# Side-chain recognition between a minibinder and a lipocalin-like protein

Target, a lipocalin-like domain-containing protein from Planctomycetaceae: MRISITSILVCGLLQSLLSQNLLAFSAKEIQGKWQAGSMTMSGKPLDTDIYELVMVIENQKMKLTYIQDDFAHSKSSKLELDDSSDPWSIILKPSSSEKKSSWIYGILKLKGKKLHIATSQPGEGRAPEDFKSTAQNKADYMVFERFKD

Starting minibinder: DLAELVRAFRAATDRDEKLDILDELRAEYAERRAALEAERDDEGRRARRRQLAGIRLFMGDILLNLLTGDDFGEDYVWVYDEDEGVIVRVPAQ

Co-folded model of the target and the binder:
């Protein structure tokens, strides 16, 4: 059987479409409501029983909510996700500013049932190199679990 | 001293200062929560609950500011109400 130029092009298009579906499906896995199980900021661990934090990821929006009894305090960011790298890279763009100096670069991975996020300080222009938070790298590192009602 | 912590936050220019303020607020919260548990007067308990709620809301706002880079300082300012002993957020002038 002779393979034509037309057959090669069709196969390439099918492989590209399958690759796009896999990437879209992967991004779908982080959608929804998450509860912080641990937080470390610039190497300082914070007690998640005191600092109760809920994250909602909905398409390209991330909403962080601090909960205290019947009160909730929220801030939102635009979430830009690039799942072409391992770990995934993210950019958080706060709703209150259009300035690039306010942008937060980070990395994200879903490991088992836990969502790991490490972020640099606003304006650093690069993500942390790994999922660690130290006094030296000044990164924030959080581990989220699916929110339980 | 809560008034000093609110003043320190308003003057804070870097992250390490804000994290130190969070830790001091946590200590103040724990102390005042113990005082609430010892309070037997109903009006006194309500006043202490409001003071505790103000501390936790302030701590939460600092936390969200640090995590998101979102600067609420243009719209609000945190103040200490000396008469009520409550940390509150008011519109900035």

The site lies largely on the target's strands, where Met41, Leu53, Leu64, Tyr66 and Met142 offer nonpolar surface alongside His73 and Lys75. The binder lays helix 3 against these strands, while helix 2 reaches target loops bearing Ile50, Tyr51 and Lys138. All structures and binding effects described here are computed, not measured in a laboratory.

Each mutant is built on and compared with the current lead, initially the starting design. Residues belong to the binder unless assigned to the target.

## 1. Leu64Tyr

Leu64, on helix 3, packs against the target's Leu64, Tyr66, His73, Ser74 and Lys75. Relative to the current lead, Leu64Tyr makes the predicted interaction weaker, and it is dropped.

Tyrosine keeps only target His73, and Leu67 loses touch with target Asp140. The long, flat ring probably cannot match a hollow that suits leucine's shape.

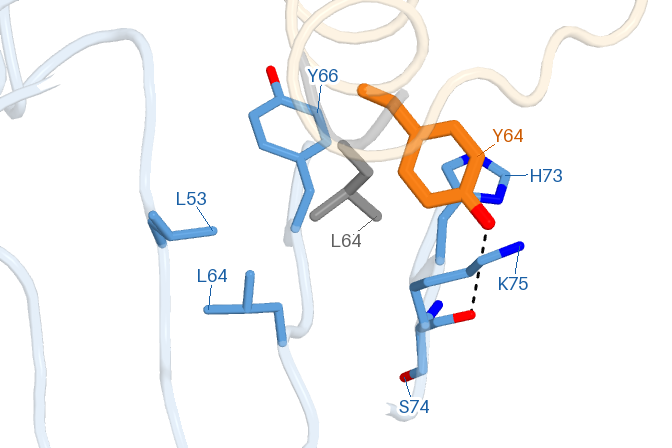
Leu64Tyr near target Leu64, Tyr66, His73 and Lys75, with the old side chain gray, the new one orange and target residues blue. The close-ups each come from a single predicted structure, whose polar contacts are dashed; only those that persist from model to model count as bonds in the text.

## 2. Leu19Phe

Leu19, on helix 2, rests on target Met41. In a word, the prediction for Leu19Phe is neutral, so leucine stays.

The ring keeps target Met41 and reaches target Lys44. Elsewhere, Asp70 gains a salt bridge to target Lys75, while Leu67 loses target Asp140. The position seems to accommodate a larger hydrophobe without profiting from it.

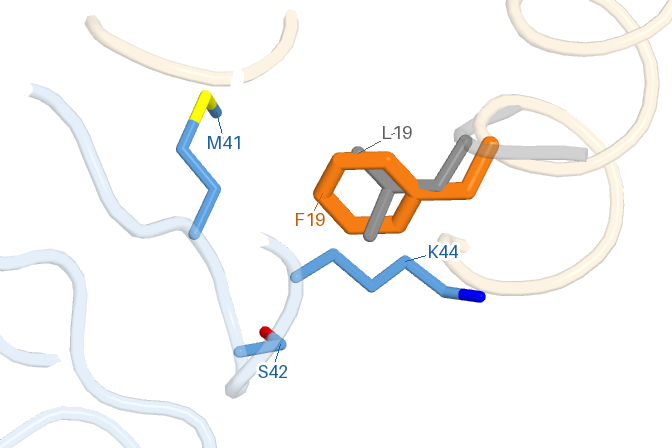
Leu19Phe beside target Met41, Ser42 and Lys44.

## 3. Met59Gln + Asp75Arg

Met59, on helix 3, packs against target Tyr51, while Asp75, in a loop, has no lasting target contact. The pair appears to improve predicted binding, and this mutant becomes the current lead.

Gln59 only grazes target Tyr66 and Gln68, Arg75 makes no steady contact, and Asn65 gains a hydrogen bond to target Lys75. These small changes do not clearly explain the gain, and neither edit can be credited alone.

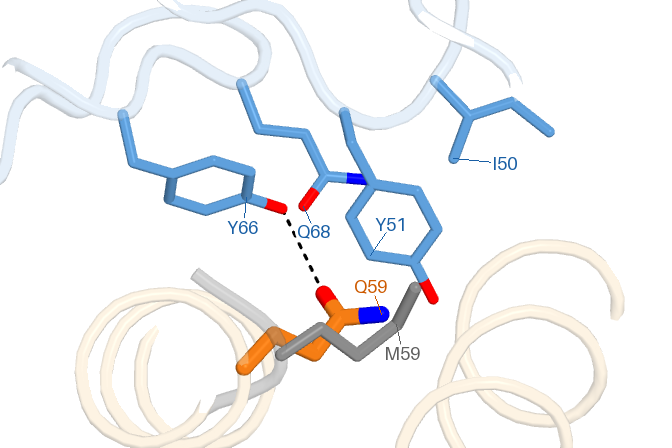
Met59Gln among target Ile50, Tyr51, Tyr66 and Gln68.

## 4. Asp61Lys + Leu64Ala + Leu66Ile

On helix 3, Asp61 forms a salt bridge with target Lys75, Leu64 fills its hollow, and Leu66 touches target Met41. With these edits introduced, the predicted verdict is severe impairment, and none is kept.

The binder shifts. Lys61 lies against target Phe71, Ala64 hardly reaches target His73, and Ile66 retains target Met41, while helix 2 loses contacts with target Ile50, Tyr51 and Gln68. Reversing a paired charge and emptying the hollow could both contribute.

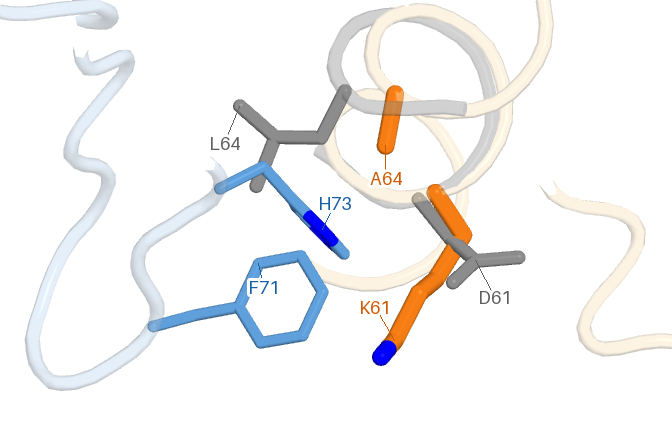
Leu64Ala and Asp61Lys near target Phe71 and His73, with the old binder superimposed on the new pose.

## 5. Tyr29Phe + Leu57Ile + Asp70Ser

Tyr29, on helix 2, packs against target Gln68 and Asp69, hydrogen-bonding to the latter. Leu57, on helix 3, touches target Phe71 and His73. Loop residue Asp70 pairs with target Lys75 and hydrogen-bonds to target Ser96. The predicted effect on binding is unfavorable, and the current lead stands.

Phe29, lacking the hydroxyl, has no steady contact, and Ile57 merely brushes target His73. Ser70 keeps the hydrogen bond but cannot form the salt bridge. Any of these losses may be responsible.

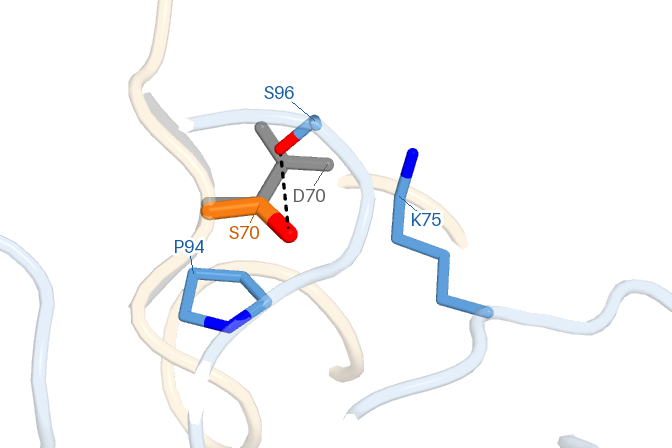
Asp70Ser beside target Lys75, Pro94 and Ser96.

## 6. Leu64Ala

Leu64, nestled between target Leu64, Tyr66 and the stretch from His73 to Lys75, is now edited alone. Against the current lead, Leu64Ala makes the modelled interaction much weaker and is discarded.

Alanine holds no steady contact, and Tyr29, Arg33 and Arg56 lose contacts with target Gln68, Asp69 and Phe71, respectively. Leucine therefore seems to seat the wider interface, and its removal could suffice to explain mutant 4.

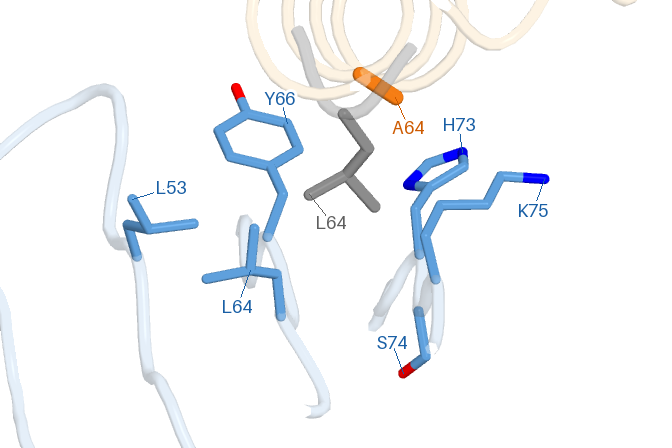
Leu64Ala facing target Leu53, Leu64, Tyr66, His73 and Lys75.

## 7. Leu67Val

Leu67, late in helix 3, packs against target Met41, Leu53, Leu64, Asp140 and Met142. The one-word prediction for Leu67Val is worse, and leucine is retained.

Valine keeps both methionines and target Leu64 but loses target Leu53 and Asp140. Although still hydrophobic, it is probably too short to fill this pocket, and its branching near the backbone suits helices less well.

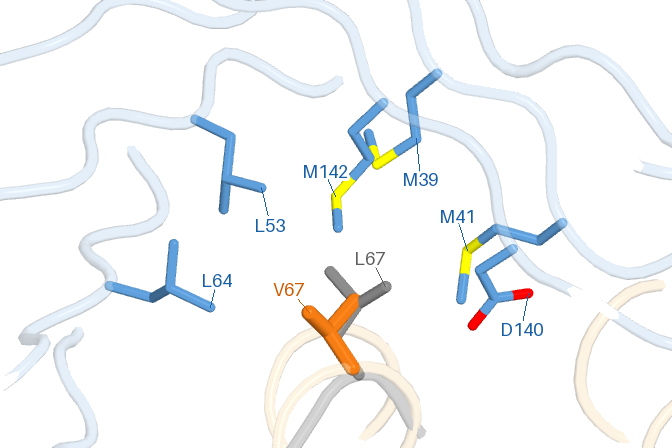
Leu67Val among target Met41, Leu53, Leu64, Asp140 and Met142.

## 8. Arg56Lys + Leu63Ile

On helix 3, Arg56 lies against target Gln68 and Phe71, and Leu63 against target Met41, Tyr51 and Tyr66. Together the edits appear to impair predicted binding, so neither goes forward.

Lys56 keeps arginine's partners, but Ile63 loses target Met41, and Glu74 loses its salt bridge to target Lys99. Moving leucine's branch point may loosen the packing, though the edits are not tested separately.

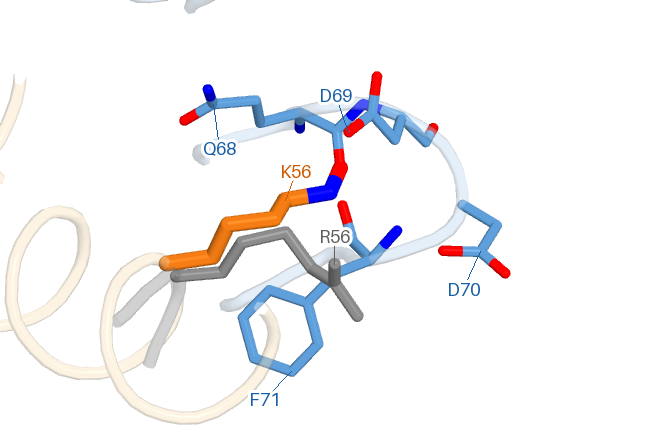
Arg56Lys near target Gln68, Asp69, Asp70 and Phe71.

## 9. Arg15Ala

Arg15, on helix 2, hydrogen-bonds to target Ser42, touches target Gln121 and forms a salt bridge with target Asp140. When Arg15Ala is introduced, the computed verdict is improvement, and the mutant becomes the current lead.

Alanine scarcely touches target Ser42 and Gln121, and Leu67 loses target Asp140. However, Gln59 gains a hydrogen bond to target Gln68, and backbone hydrogen bonds link Asp16 with target Lys44 and Thr68 with target Ser77. Removing the long side chain may let the binder settle better. Exposed salt bridges often contribute little because they compete with water.

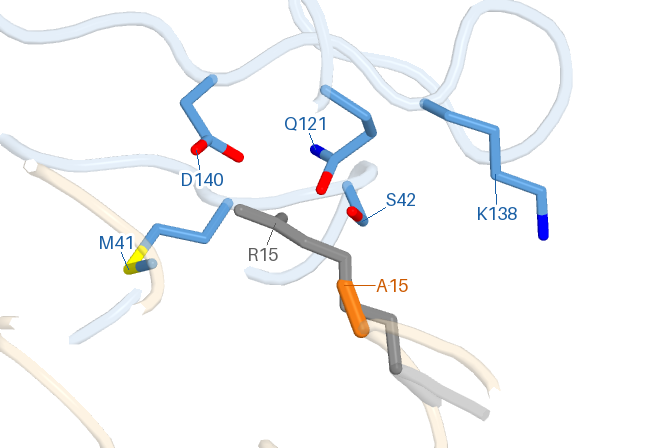
Arg15Ala beside target Ser42, Gln121 and Asp140.

## 10. Gly69Trp + Glu74Asp

In the loop after helix 3, Gly69 skims target Pro94, Ser102, Ile104 and Pro122, while Glu74 forms a salt bridge with target Lys99. The predicted effect is strongly unfavorable, and both edits are dropped.

Despite its bulk, Trp69 only grazes the target around Lys75, Ser77 and Ile104. The shorter Asp74 loses the salt bridge, and distant Asp16 loses its bonds to target Lys44 and Lys138. The loop may need glycine's flexibility, glutamate's reach, or both.

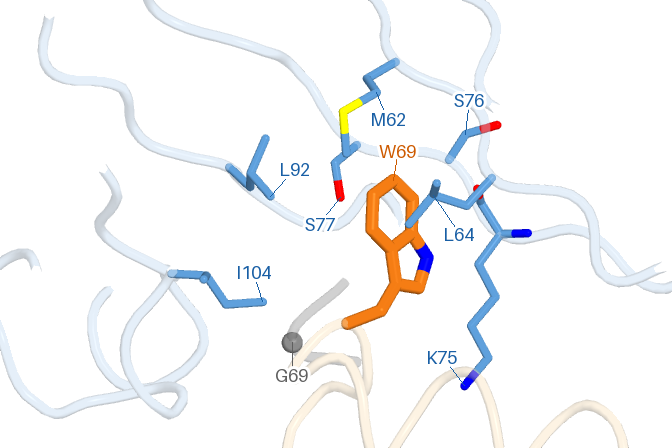
Gly69Trp near target Lys75, Ser77, Leu92 and Ile104.

## 11. Leu67Asn

Leu67 sits among target Met41, Leu53, Leu64 and Met142. Compared with the current lead, Leu67Asn makes the predicted interaction far weaker, and leucine stays.

The mutant has no reliable placement on the target, so its contacts cannot be read. Asparagine is near leucine's size, but its amide would shed water to enter a nonpolar pocket. Taken with the valine result, this suggests a need for both hydrophobicity and reach.

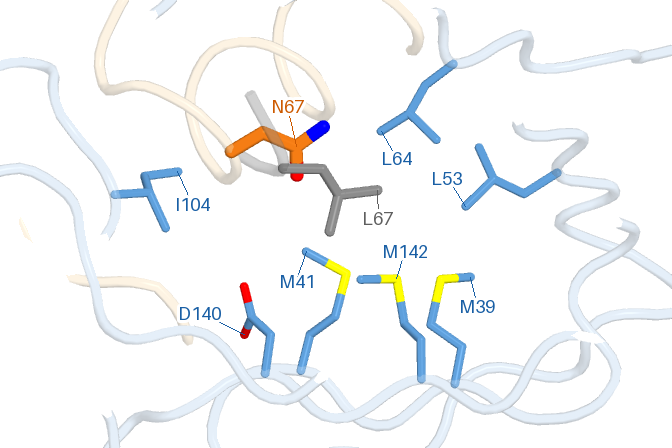
Leu67Asn overlaid on the earlier design's pose, near target Met41, Leu53, Leu64 and Met142.

## 12. Asp20Tyr + Asp61Gly + Leu64Ile

Asp20, on helix 2, forms a salt bridge with target Lys44, and Asp61 another with target Lys75. Leu64 occupies its hollow. Summed up briefly, the prediction is much worse, and the current lead is unchanged.

Both salt bridges vanish, with Tyr20 finding no steady partner and Gly61 barely reaching target His73. Ile64 keeps target His73, Ser74 and Lys75 but loses target Leu64 and Tyr66. Lost charge pairing, poorer fit and a helix loosened by glycine may all contribute.

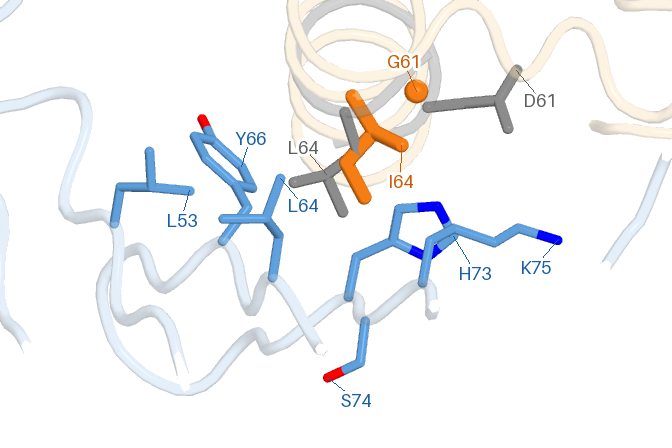
Leu64Ile and Asp61Gly near target Leu64, Tyr66, His73 and Lys75.

## 13. Asn65Asp

Asn65, on helix 3, packs against and hydrogen-bonds to target Lys75. Asn65Asp appears to leave predicted binding about the same and is not adopted.

Aspartate forms a salt bridge with that lysine, and the binder's Arg75 no longer lies close to its like charge. Since Asp61 and Asp70 already pair with the lysine, another acid may add little.

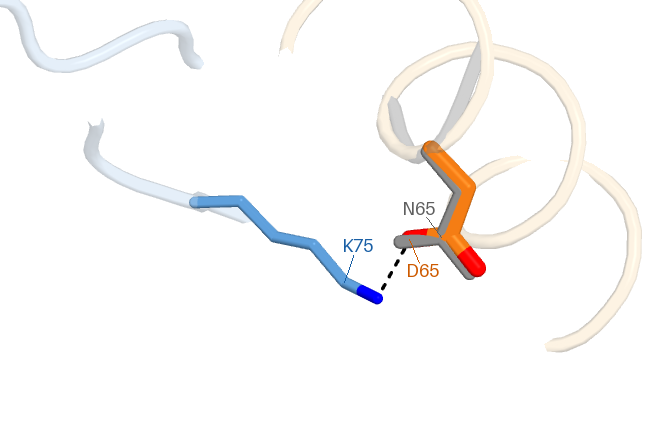
Asn65Asp beside target Lys75.

## 14. Leu19Tyr + Arg26Gln + Tyr29Gln

Along helix 2, Leu19 touches target Met41 and Lys44, Arg26 touches target Ile50 and Tyr51, and Tyr29 engages target Gln68 and Asp69. With these edits, the predicted verdict is major impairment, and none is retained.

Tyr19 keeps target Met41 and hydrogen-bonds to target Asp140, Gln26 touches only target Ile50, and Gln29 hydrogen-bonds to target Gln68. The bonds from Asp16 to target Lys44 and from Gln59 to target Gln68 disappear. The new polar contacts apparently fail to repay what is lost, though no single edit can be blamed.

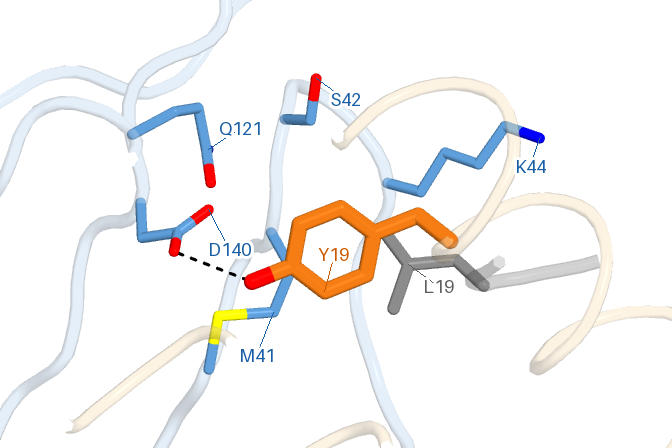
Leu19Tyr among target Met41, Ser42, Lys44 and Asp140.

## 15. Arg26Phe + Arg56Gln + Gly60Ala

Arg26, on helix 2, packs against target Ile50 and Tyr51. On helix 3, Arg56 touches target Phe71, and Gly60 lies just within reach of target Tyr66 and His73. The computed effect on binding is favorable, and this mutant becomes the current lead.

Phe26 packs on target Ile50. Gln56 keeps target Phe71 and hydrogen-bonds to both backbone and side chain of target Gln68. Ala60 meets target Tyr66, Phe71 and His73, its methyl plausibly filling a small gap while steadying the helix. Each change is chemically reasonable, but the credit belongs to the set.

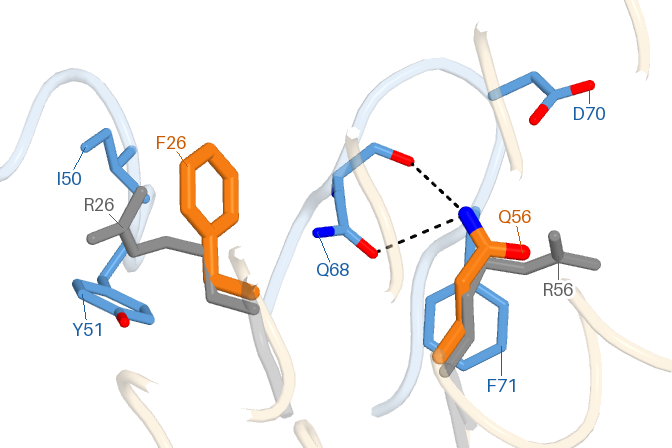
Arg56Gln and Arg26Phe near target Ile50, Tyr51, Gln68 and Phe71.

## 16. Asp16Glu + Leu22Gly + Ala60Leu

On helix 2, Asp16 engages target Lys44 and Lys138, and Leu22 rests on target Tyr51. Ala60 sits against target Tyr66, Phe71 and His73. Relative to the current lead, these edits make the predicted interaction much weaker, and they are discarded.

No trustworthy pose emerges, so the cause is uncertain. Leu60 may crowd the target's rings, Gly22 removes a hydrophobic side chain and may weaken its helix, and the longer Glu16 may misplace its charge.

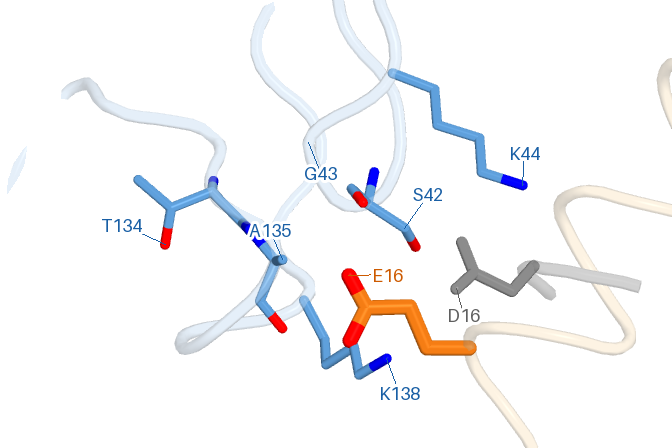
Asp16Glu overlaid on the earlier design's pose, near target Ser42, Lys44 and Lys138.

## 17. Leu36Tyr + Glu37Arg

Leu36 and Glu37, on helix 2, have no lasting contact with the target. In a word, the predicted result is neutral, and the pair is not kept.

Neither replacement engages the target, although Arg49 gains a salt bridge to target Asp70. These positions probably lie too far from the interface to matter much.

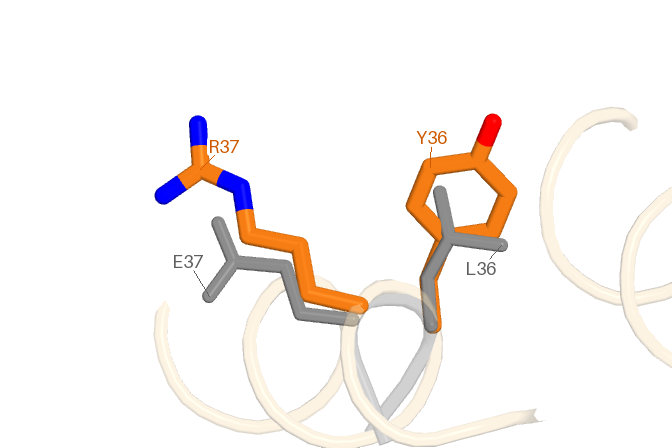
Glu37Arg and Leu36Tyr, with no target residue near enough to draw.

## The final design and the target's preferences

The best design overall is mutant 15, carrying Arg15Ala + Arg26Phe + Arg56Gln + Met59Gln + Gly60Ala + Asp75Arg. Its predicted binding is far better than that of the starting design, and its interface is modelled with confidence.

Final sequence: DLAELVRAFRAATDADEKLDILDELFAEYAERRAALEAERDDEGRRARRRQLAGIQLFQADILLNLLTGDDFGERYVWVYDEDEGVIVRVPAQ

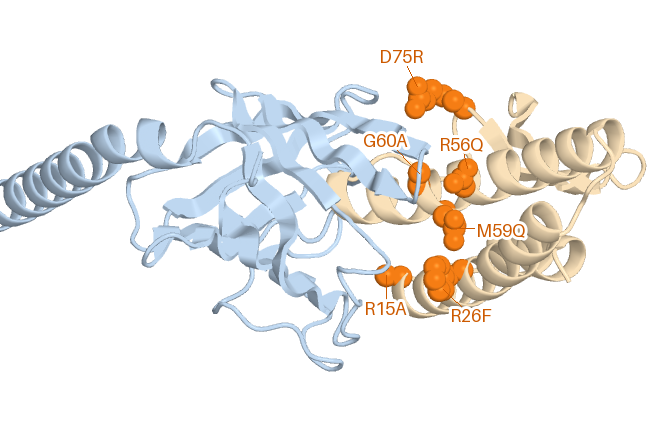
The whole final complex, with the target pale blue, the binder pale orange and side chains that differ from the start as orange spheres.

The predictions most clearly favor leucines at binder positions 64 and 67. The first fits beside target Leu64, Tyr66 and His73, and the second reaches into the pocket of target Met41, Leu53, Leu64 and Met142. Leu63 and Leu66 extend this nonpolar face, and position 19 accepts leucine or phenylalanine. At position 15, alanine is preferred to arginine despite the lost salt bridge.

Evidence from combined edits is less certain. It favors a small alanine at 60 against the target's rings, glutamines at 56 and 59 bonding to target Gln68, Phe26 on target Ile50 and Tyr29 beside target Asp69. It also supports keeping Gly69 and the acids facing target lysines: Asp16 at Lys138, Asp20 at Lys44, Asp61 and Asp70 at Lys75, and Glu74 at Lys99.

Above all, the predictions argue against shortening either key leucine, putting tyrosine at 64 or placing a polar side chain at 67. Bulk at 60 or 69 is suspect, and an extra salt bridge alone is no reason to expect tighter binding.